Client: A tyrosine near the N-terminus of my target, a DUF1652 domain-containing protein from Pseudomonas, meets two helices of my 94-residue minibinder. How is the site arranged?

Target: MTLYVELASAFNTLKGGFEPLRCVISTRDQRAYDVEVFSRSGQSVLNRPIARTELLDAAMLEAFILDSRSRIERDADETPYWTIPS

Starting binder: SEKEKEDFLSFNLIQSNRFAQNLKGYGVPPAVADRVLDAMMAYFEKVADGKPASMKKLMAKMRKAAKDEGVNVKEFMKHVKKEMKEFKKEAENQ

Consultant: That is target Tyr4, on a helix. It contacts Glu6, Leu9 and Leu13 of binder helix 1, and Met41 and Glu45 of helix 2. Helix 1 continues past target Phe11 and Lys15 and along the strand from Arg22 to Ser26. Every structure and effect here is computed rather than measured, reflecting a model's view of the interface. Each step mutates the incumbent, the best binder so far.

Client: I'm worried Gly25Asp might wreck binding. Should I be?

Consultant: Yes, binding is predicted to worsen sharply. Gly25, on binder helix 1, grazes target Arg22. Aspartate could in principle pair with that arginine, but the variant has no reliable pose, so contacts can't explain the loss.

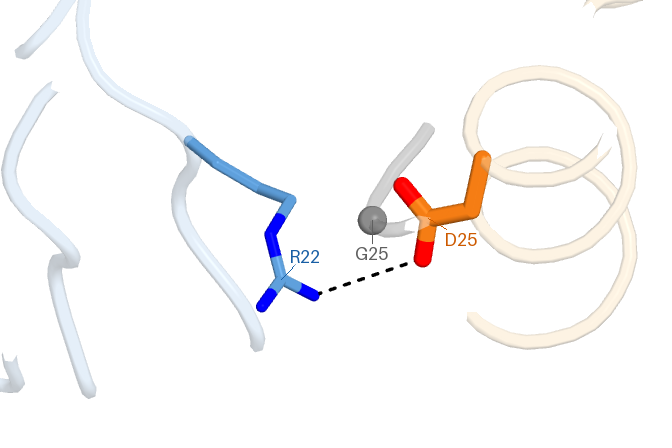
Gly25Asp beside target Arg22, with the old side chain gray, the new one orange and target residues blue. The close-ups each come from a single predicted structure, whose polar contacts are dashed; the text goes by what most predictions agree on, which may be fewer bonds.

Client: How would you characterise the impact of Ile14Val?

Consultant: The modelled complex is greatly stabilised, and this becomes the incumbent. On helix 1, valine keeps isoleucine's packing against target Phe11, Ser26, Thr27 and Tyr33. It leaves target Gln30, which gains a backbone hydrogen bond with binder Ser10. Being one carbon smaller may let the helix settle better.

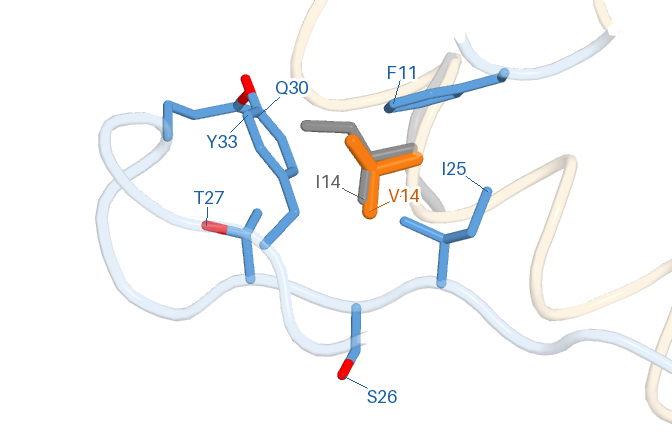
Ile14Val among target Phe11, Ser26, Thr27, Gln30 and Tyr33.

Client: Would Met41Gly be a step backward?

Consultant: Yes, predicted binding falls steeply. Met41 on helix 2 rests against target Tyr4, and with glycine the binder cannot be placed with confidence. Losing the side chain probably removes support for the ring and may loosen the helix.

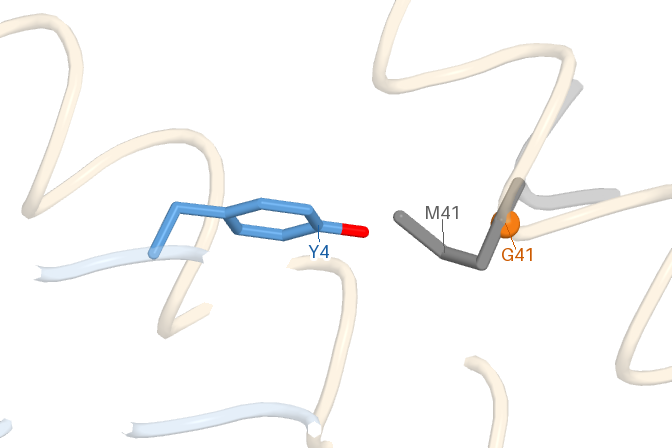
Met41Gly next to target Tyr4.

Client: Should I worry about Leu9Phe?

Consultant: Yes, expect much weaker binding. Binder Leu9 lies against target Tyr4, while the mutant has no dependable pose. Phenylalanine is also hydrophobic, so its broad, rigid ring may be the difficulty.

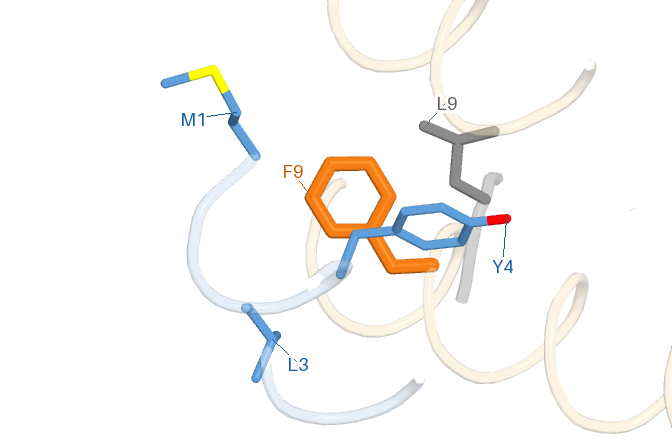
Leu9Phe with target Met1, Leu3 and Tyr4.

Client: What does Glu6Gly do to the bound state?

Consultant: It is predicted to destabilise it. In the incumbent, Glu6 touches target Thr2 and hydrogen-bonds to it and to the Tyr4 backbone. Glycine only brushes Tyr4. A carboxylate suits the exposed backbone amides at the start of a helix, which is probably what the binder misses.

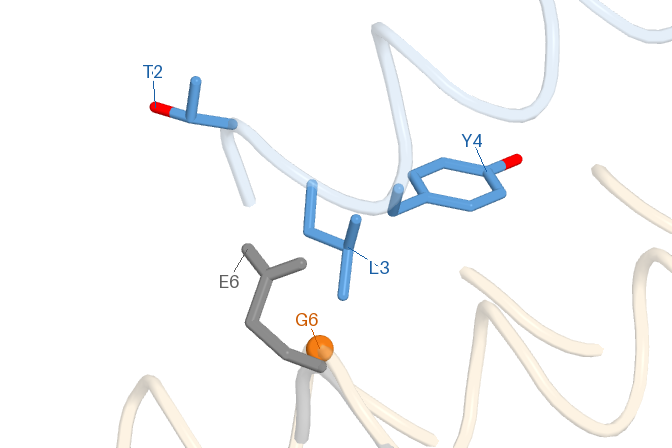
Glu6Gly near target Thr2, Leu3 and Tyr4.

Client: Would Ser10Tyr set this binder back?

Consultant: Yes, a long way in the prediction. Ser10 on helix 1 has that backbone hydrogen bond with target Gln30, and tyrosine leaves no trustworthy pose. The ring may be too large here.

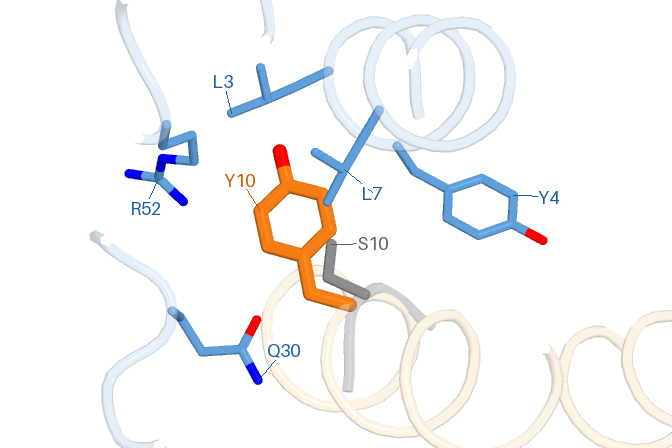
Ser10Tyr among target Leu3, Tyr4, Leu7, Gln30 and Arg52.

Client: Could Gln21Ile wreck binding?

Consultant: Yes, computed binding is far poorer. Gln21 on helix 1 lies across target Lys15, Cys23 and Val24, with a backbone hydrogen bond to Arg22. The variant's placement is uncertain, but a strand edge plausibly prefers a long polar side chain to a branched hydrocarbon.

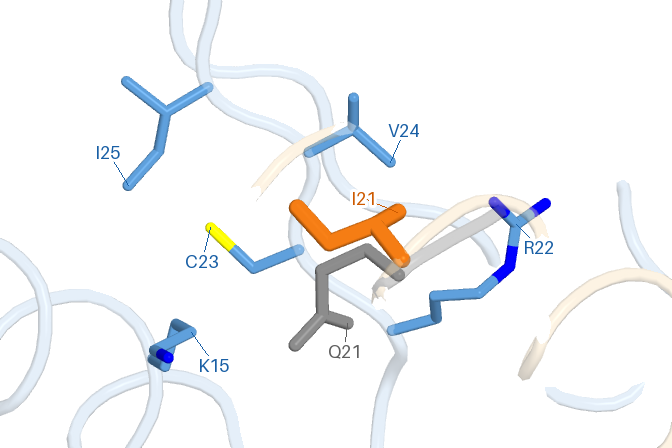
Gln21Ile, laid onto the earlier design's pose, with target Lys15, Arg22, Cys23 and Val24.

Client: How does Glu6Ser affect the complex?

Consultant: The modelled complex is less stable. Serine only skims target Leu3 and Tyr4, losing glutamate's hydrogen bonds to Thr2 and the Tyr4 backbone. Polarity without reach seems insufficient.

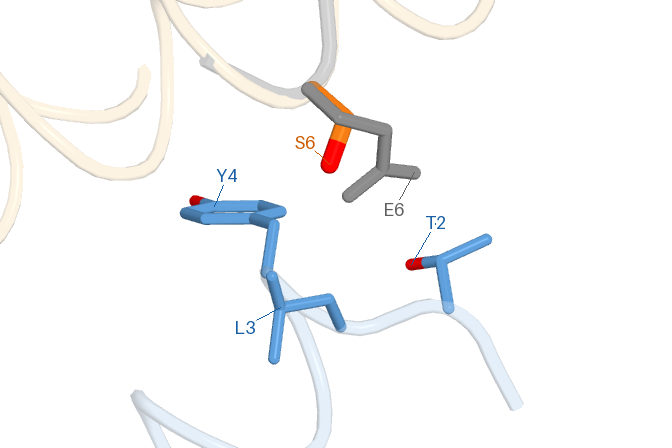
Glu6Ser beside target Thr2, Leu3 and Tyr4.

Client: Is Arg18Ile a step backward?

Consultant: Yes, a large predicted one. Arg18 on helix 1 hardly meets target Val24 and Ile25, and the mutant has no convincing pose. Such light contacts don't explain so large a loss.

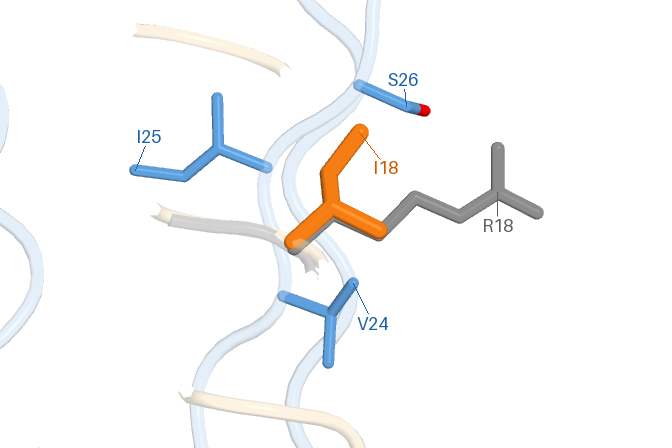
Arg18Ile, laid onto the earlier design's pose, beside target Val24, Ile25 and Ser26.

Client: Should Leu13Phe concern me?

Consultant: Yes, binding is expected to suffer badly. Binder Leu13 nestles among target Tyr4, Leu7, Ala8 and Phe11. No reliable pose emerges with phenylalanine, suggesting that this patch of helix fits leucine too closely to accept a ring.

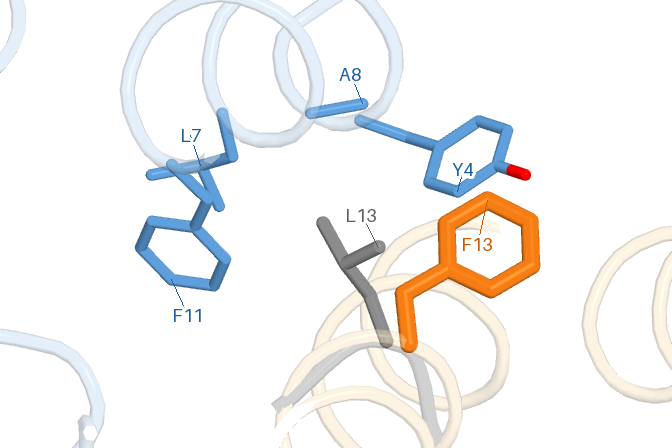
Leu13Phe, laid onto the earlier design's pose, among target Tyr4, Leu7, Ala8 and Phe11.

Client: How would you describe the effect of Met41Leu?

Consultant: The bound state is predicted to be stabilised, so Leu41 joins Val14 in the incumbent. Leucine touches target Tyr4 less than methionine did, so contact doesn't explain the gain. Unlike glycine, it offers hydrophobic bulk and favors a helix, which may support the binder's fold.

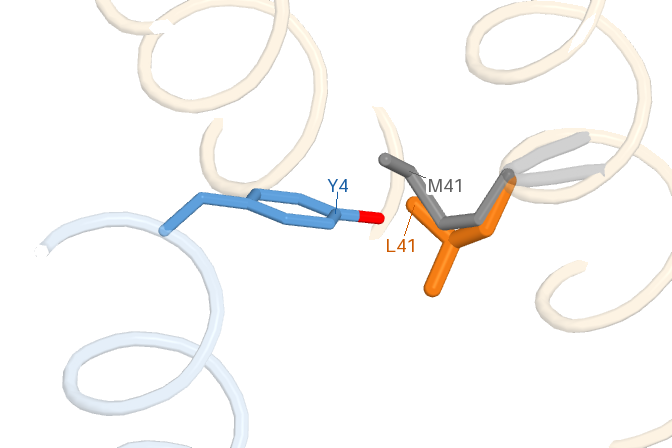
Met41Leu next to target Tyr4.

Client: Would Glu45Ile lose ground?

Consultant: Yes, a great deal of predicted affinity. Glu45 on helix 2 both contacts and hydrogen-bonds to target Tyr4. With isoleucine the pose is unresolved, perhaps because the tyrosine hydroxyl loses its partner.

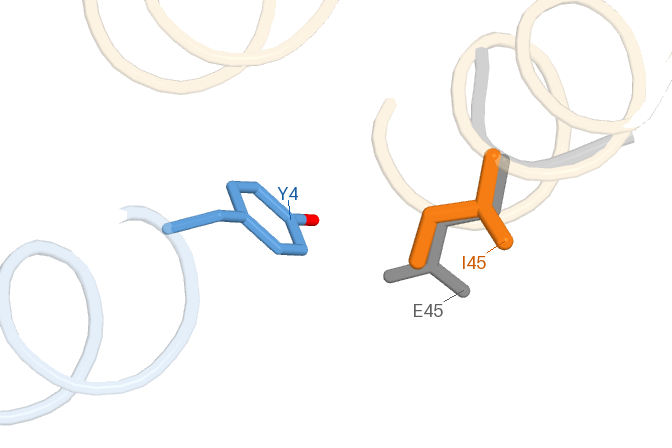
Glu45Ile, laid onto the earlier design's pose, beside target Tyr4.

Client: Should I worry about Gly25Asp on this incumbent?

Consultant: Yes, predicted binding is again much worse. Where glycine grazed target Arg22, aspartate now forms a salt bridge. However, binder Glu6 loses its bond to the target Tyr4 backbone, binder Leu13 comes off Tyr4, and binder Lys3 nears the like-charged target Arg31. Binder Ser10 trades its backbone bond with target Gln30 for another hydrogen bond and packing. The salt bridge seems to come at the expense of the wider fit.

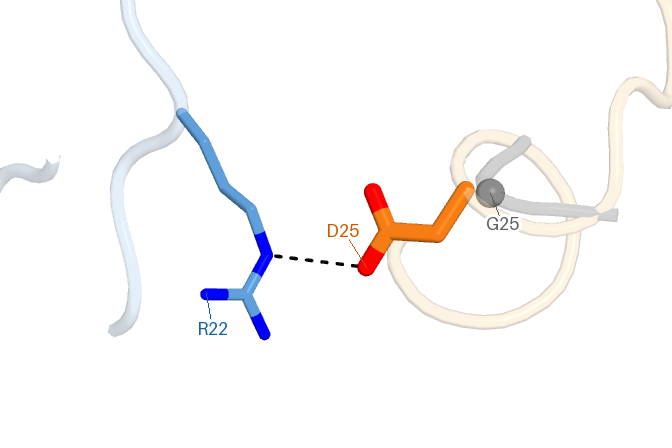
Gly25Asp beside target Arg22, with the old binder laid onto the new pose.

Client: What is the impact of Val14Trp?

Consultant: The computed complex is strongly destabilised. Valine fits against target Phe11, Ser26, Thr27 and Tyr33, whereas tryptophan yields no credible pose. Since isoleucine also trails valine, space here appears limited.

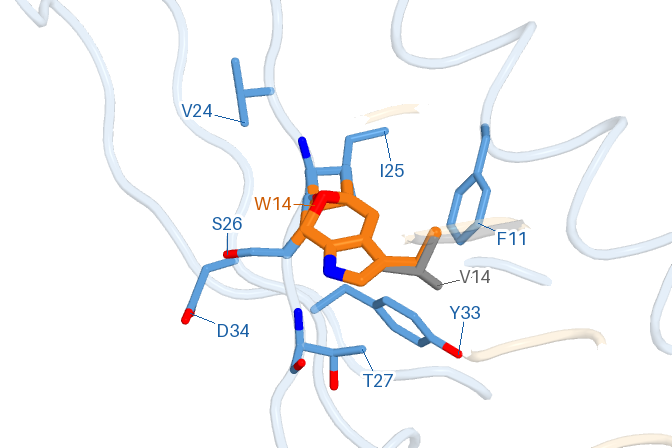
Val14Trp among target Phe11, Val24, Ser26, Thr27 and Tyr33.

Client: Would Leu9Glu be a setback?

Consultant: Yes, modelled binding drops heavily. Glutamate still lies against target Tyr4 and hydrogen-bonds to its backbone, but the pose shifts. Binder Glu6 and Asp7 gain salt bridges to target Arg52 and Arg31, respectively. Meanwhile, binder Glu6 and Ser10 lose their backbone bonds with target Tyr4 and Gln30, and binder Asn17 leaves target Phe11. The new charge pairs apparently can't repay that displacement.

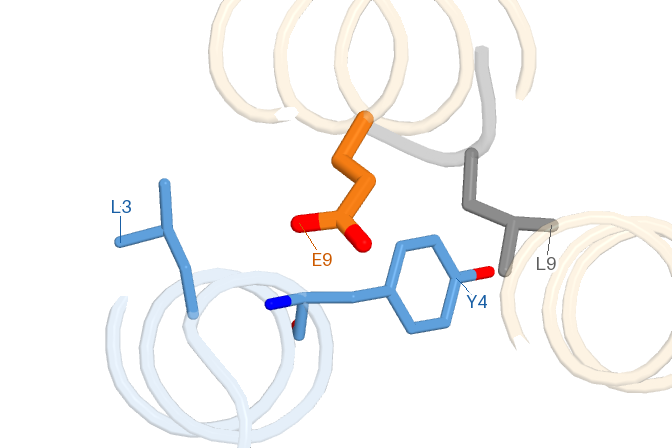
Leu9Glu with target Leu3 and Tyr4.

Client: Might Leu9Met damage binding?

Consultant: No, it seems to leave predicted binding alone, and the incumbent keeps Leu9. Methionine holds the contact with target Tyr4 and adds Met1. Binder Glu6 gains bonds to the backbone of target Met1 and Thr2, while binder Glu45 loses its packing against Tyr4. A flexible hydrophobic chain appears acceptable where a ring or charge is not.

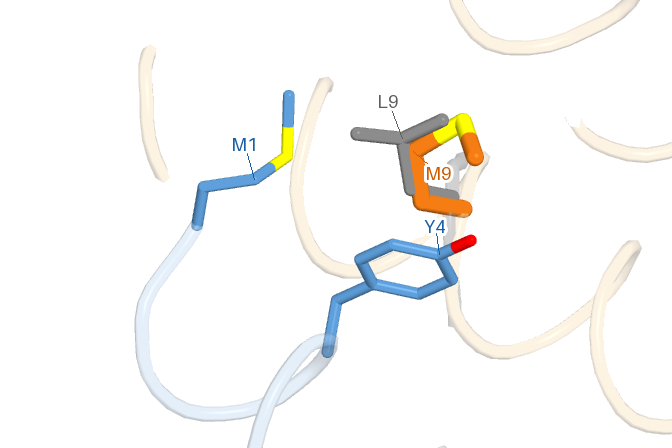
Leu9Met with target Met1 and Tyr4.

Client: How does the bound state respond to Glu6Tyr?

Consultant: It is destabilised in the prediction. Tyrosine lies against target Leu3 and Tyr4 and hydrogen-bonds to Arg52, but glutamate's bond to the Tyr4 backbone disappears. Binder Leu9 gains contact with target Met1, and binder Gln21 with target Arg22 and Cys23, while binder Glu45 stops packing against Tyr4. As with glycine and serine, the missing backbone bond is the likely cost.

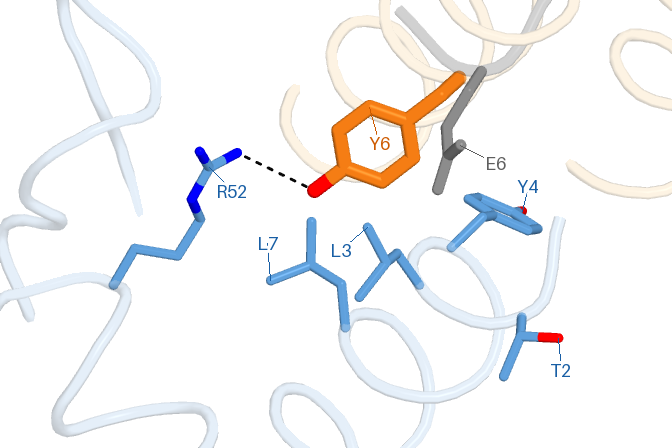
Glu6Tyr among target Thr2, Leu3, Tyr4, Leu7 and Arg52.

Client: Would Ser10Tyr be a step backward for the current incumbent?

Consultant: Yes, expected binding is again far weaker. This time the ring settles against target Leu3, Tyr4 and Gln30, replacing serine's backbone bond. Binder Glu6 loses its bond to the target Tyr4 backbone, and binder Asn17 leaves target Phe11. The ring may wedge its neighbors away.

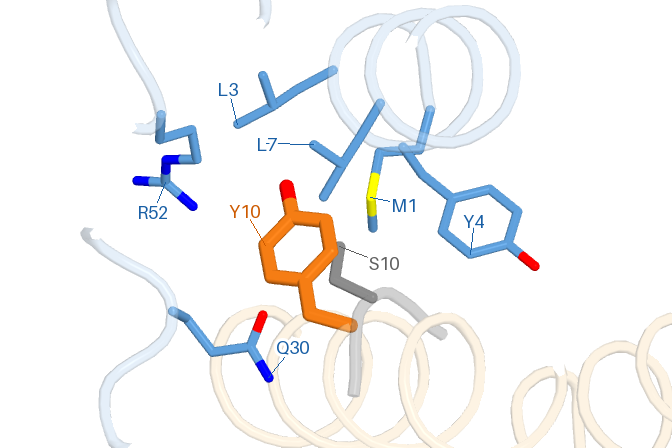
Ser10Tyr with target Met1, Leu3, Tyr4, Leu7, Gln30 and Arg52.

Client: I'm worried Ser10Ile might hurt binding. Should I be?

Consultant: No, it is predicted to enhance it, making a new incumbent. Isoleucine exchanges serine's backbone bond with target Gln30 for packing against Leu3, Tyr4 and Leu7. Binder Gln21 gains a hydrogen bond to the target Cys23 backbone, and binder Lys24 meets target Arg22. The hydrophobic patch around Ile10 seems to welcome a side chain more compact than tyrosine.

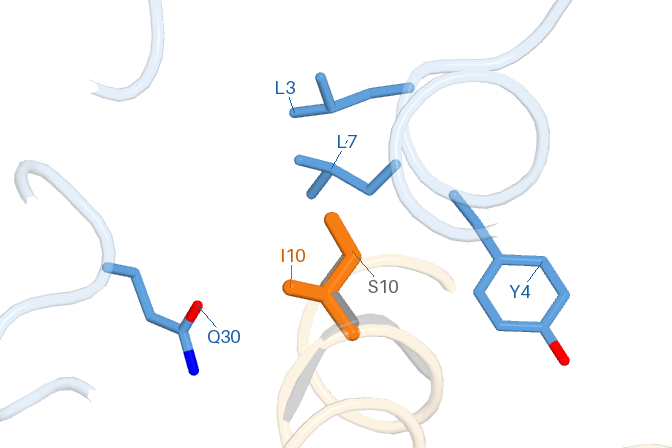
Ser10Ile among target Leu3, Tyr4, Leu7 and Gln30.

Client: Which design is best overall?

Consultant: Ser10Ile/Ile14Val/Met41Leu, which has a confidently modelled interface and far better predicted binding than the start.

Its sequence: SEKEKEDFLIFNLVQSNRFAQNLKGYGVPPAVADRVLDAMLAYFEKVADGKPASMKKLMAKMRKAAKDEGVNVKEFMKHVKKEMKEFKKEAENQ

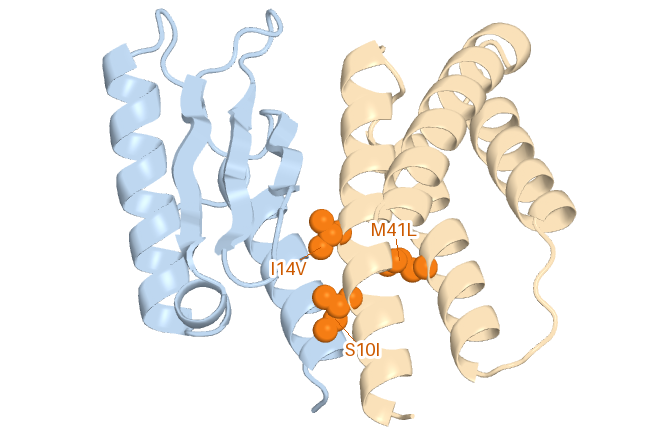
The whole final complex, with the target pale blue, the binder pale orange and the side chains of Ser10Ile/Ile14Val/Met41Leu as orange spheres.

Client: So what does this target want from a binder?

Consultant: The predictions favor a helix with a closely fitted aliphatic face. Binder position 9 takes leucine or methionine against target Tyr4, and binder Ile10 and Leu13 together cover target Leu3, Tyr4, Leu7, Ala8 and Phe11. A small valine at binder position 14 fits between target Phe11, Ser26 and Thr27. On helix 2, leucine is preferred at position 41.

Polar binder residues border that face. Glu6 bonds to the backbone of target Leu3 and Tyr4, Glu45 to target Tyr4, Asn17 to target Lys15, and Gln21 to the target Cys23 backbone. The predictions also favor keeping binder Arg18 and Gly25, despite their sparse contacts.

They disfavor aromatic rings at binder positions 6, 9, 10, 13 and 14, acidic residues at 9 and 25, glycine or serine at 6, glycine at 41, and isoleucine at 18, 21 or 45. Here, a new salt bridge or extra packing appears not to pay when it dislodges Glu6 from the target backbone.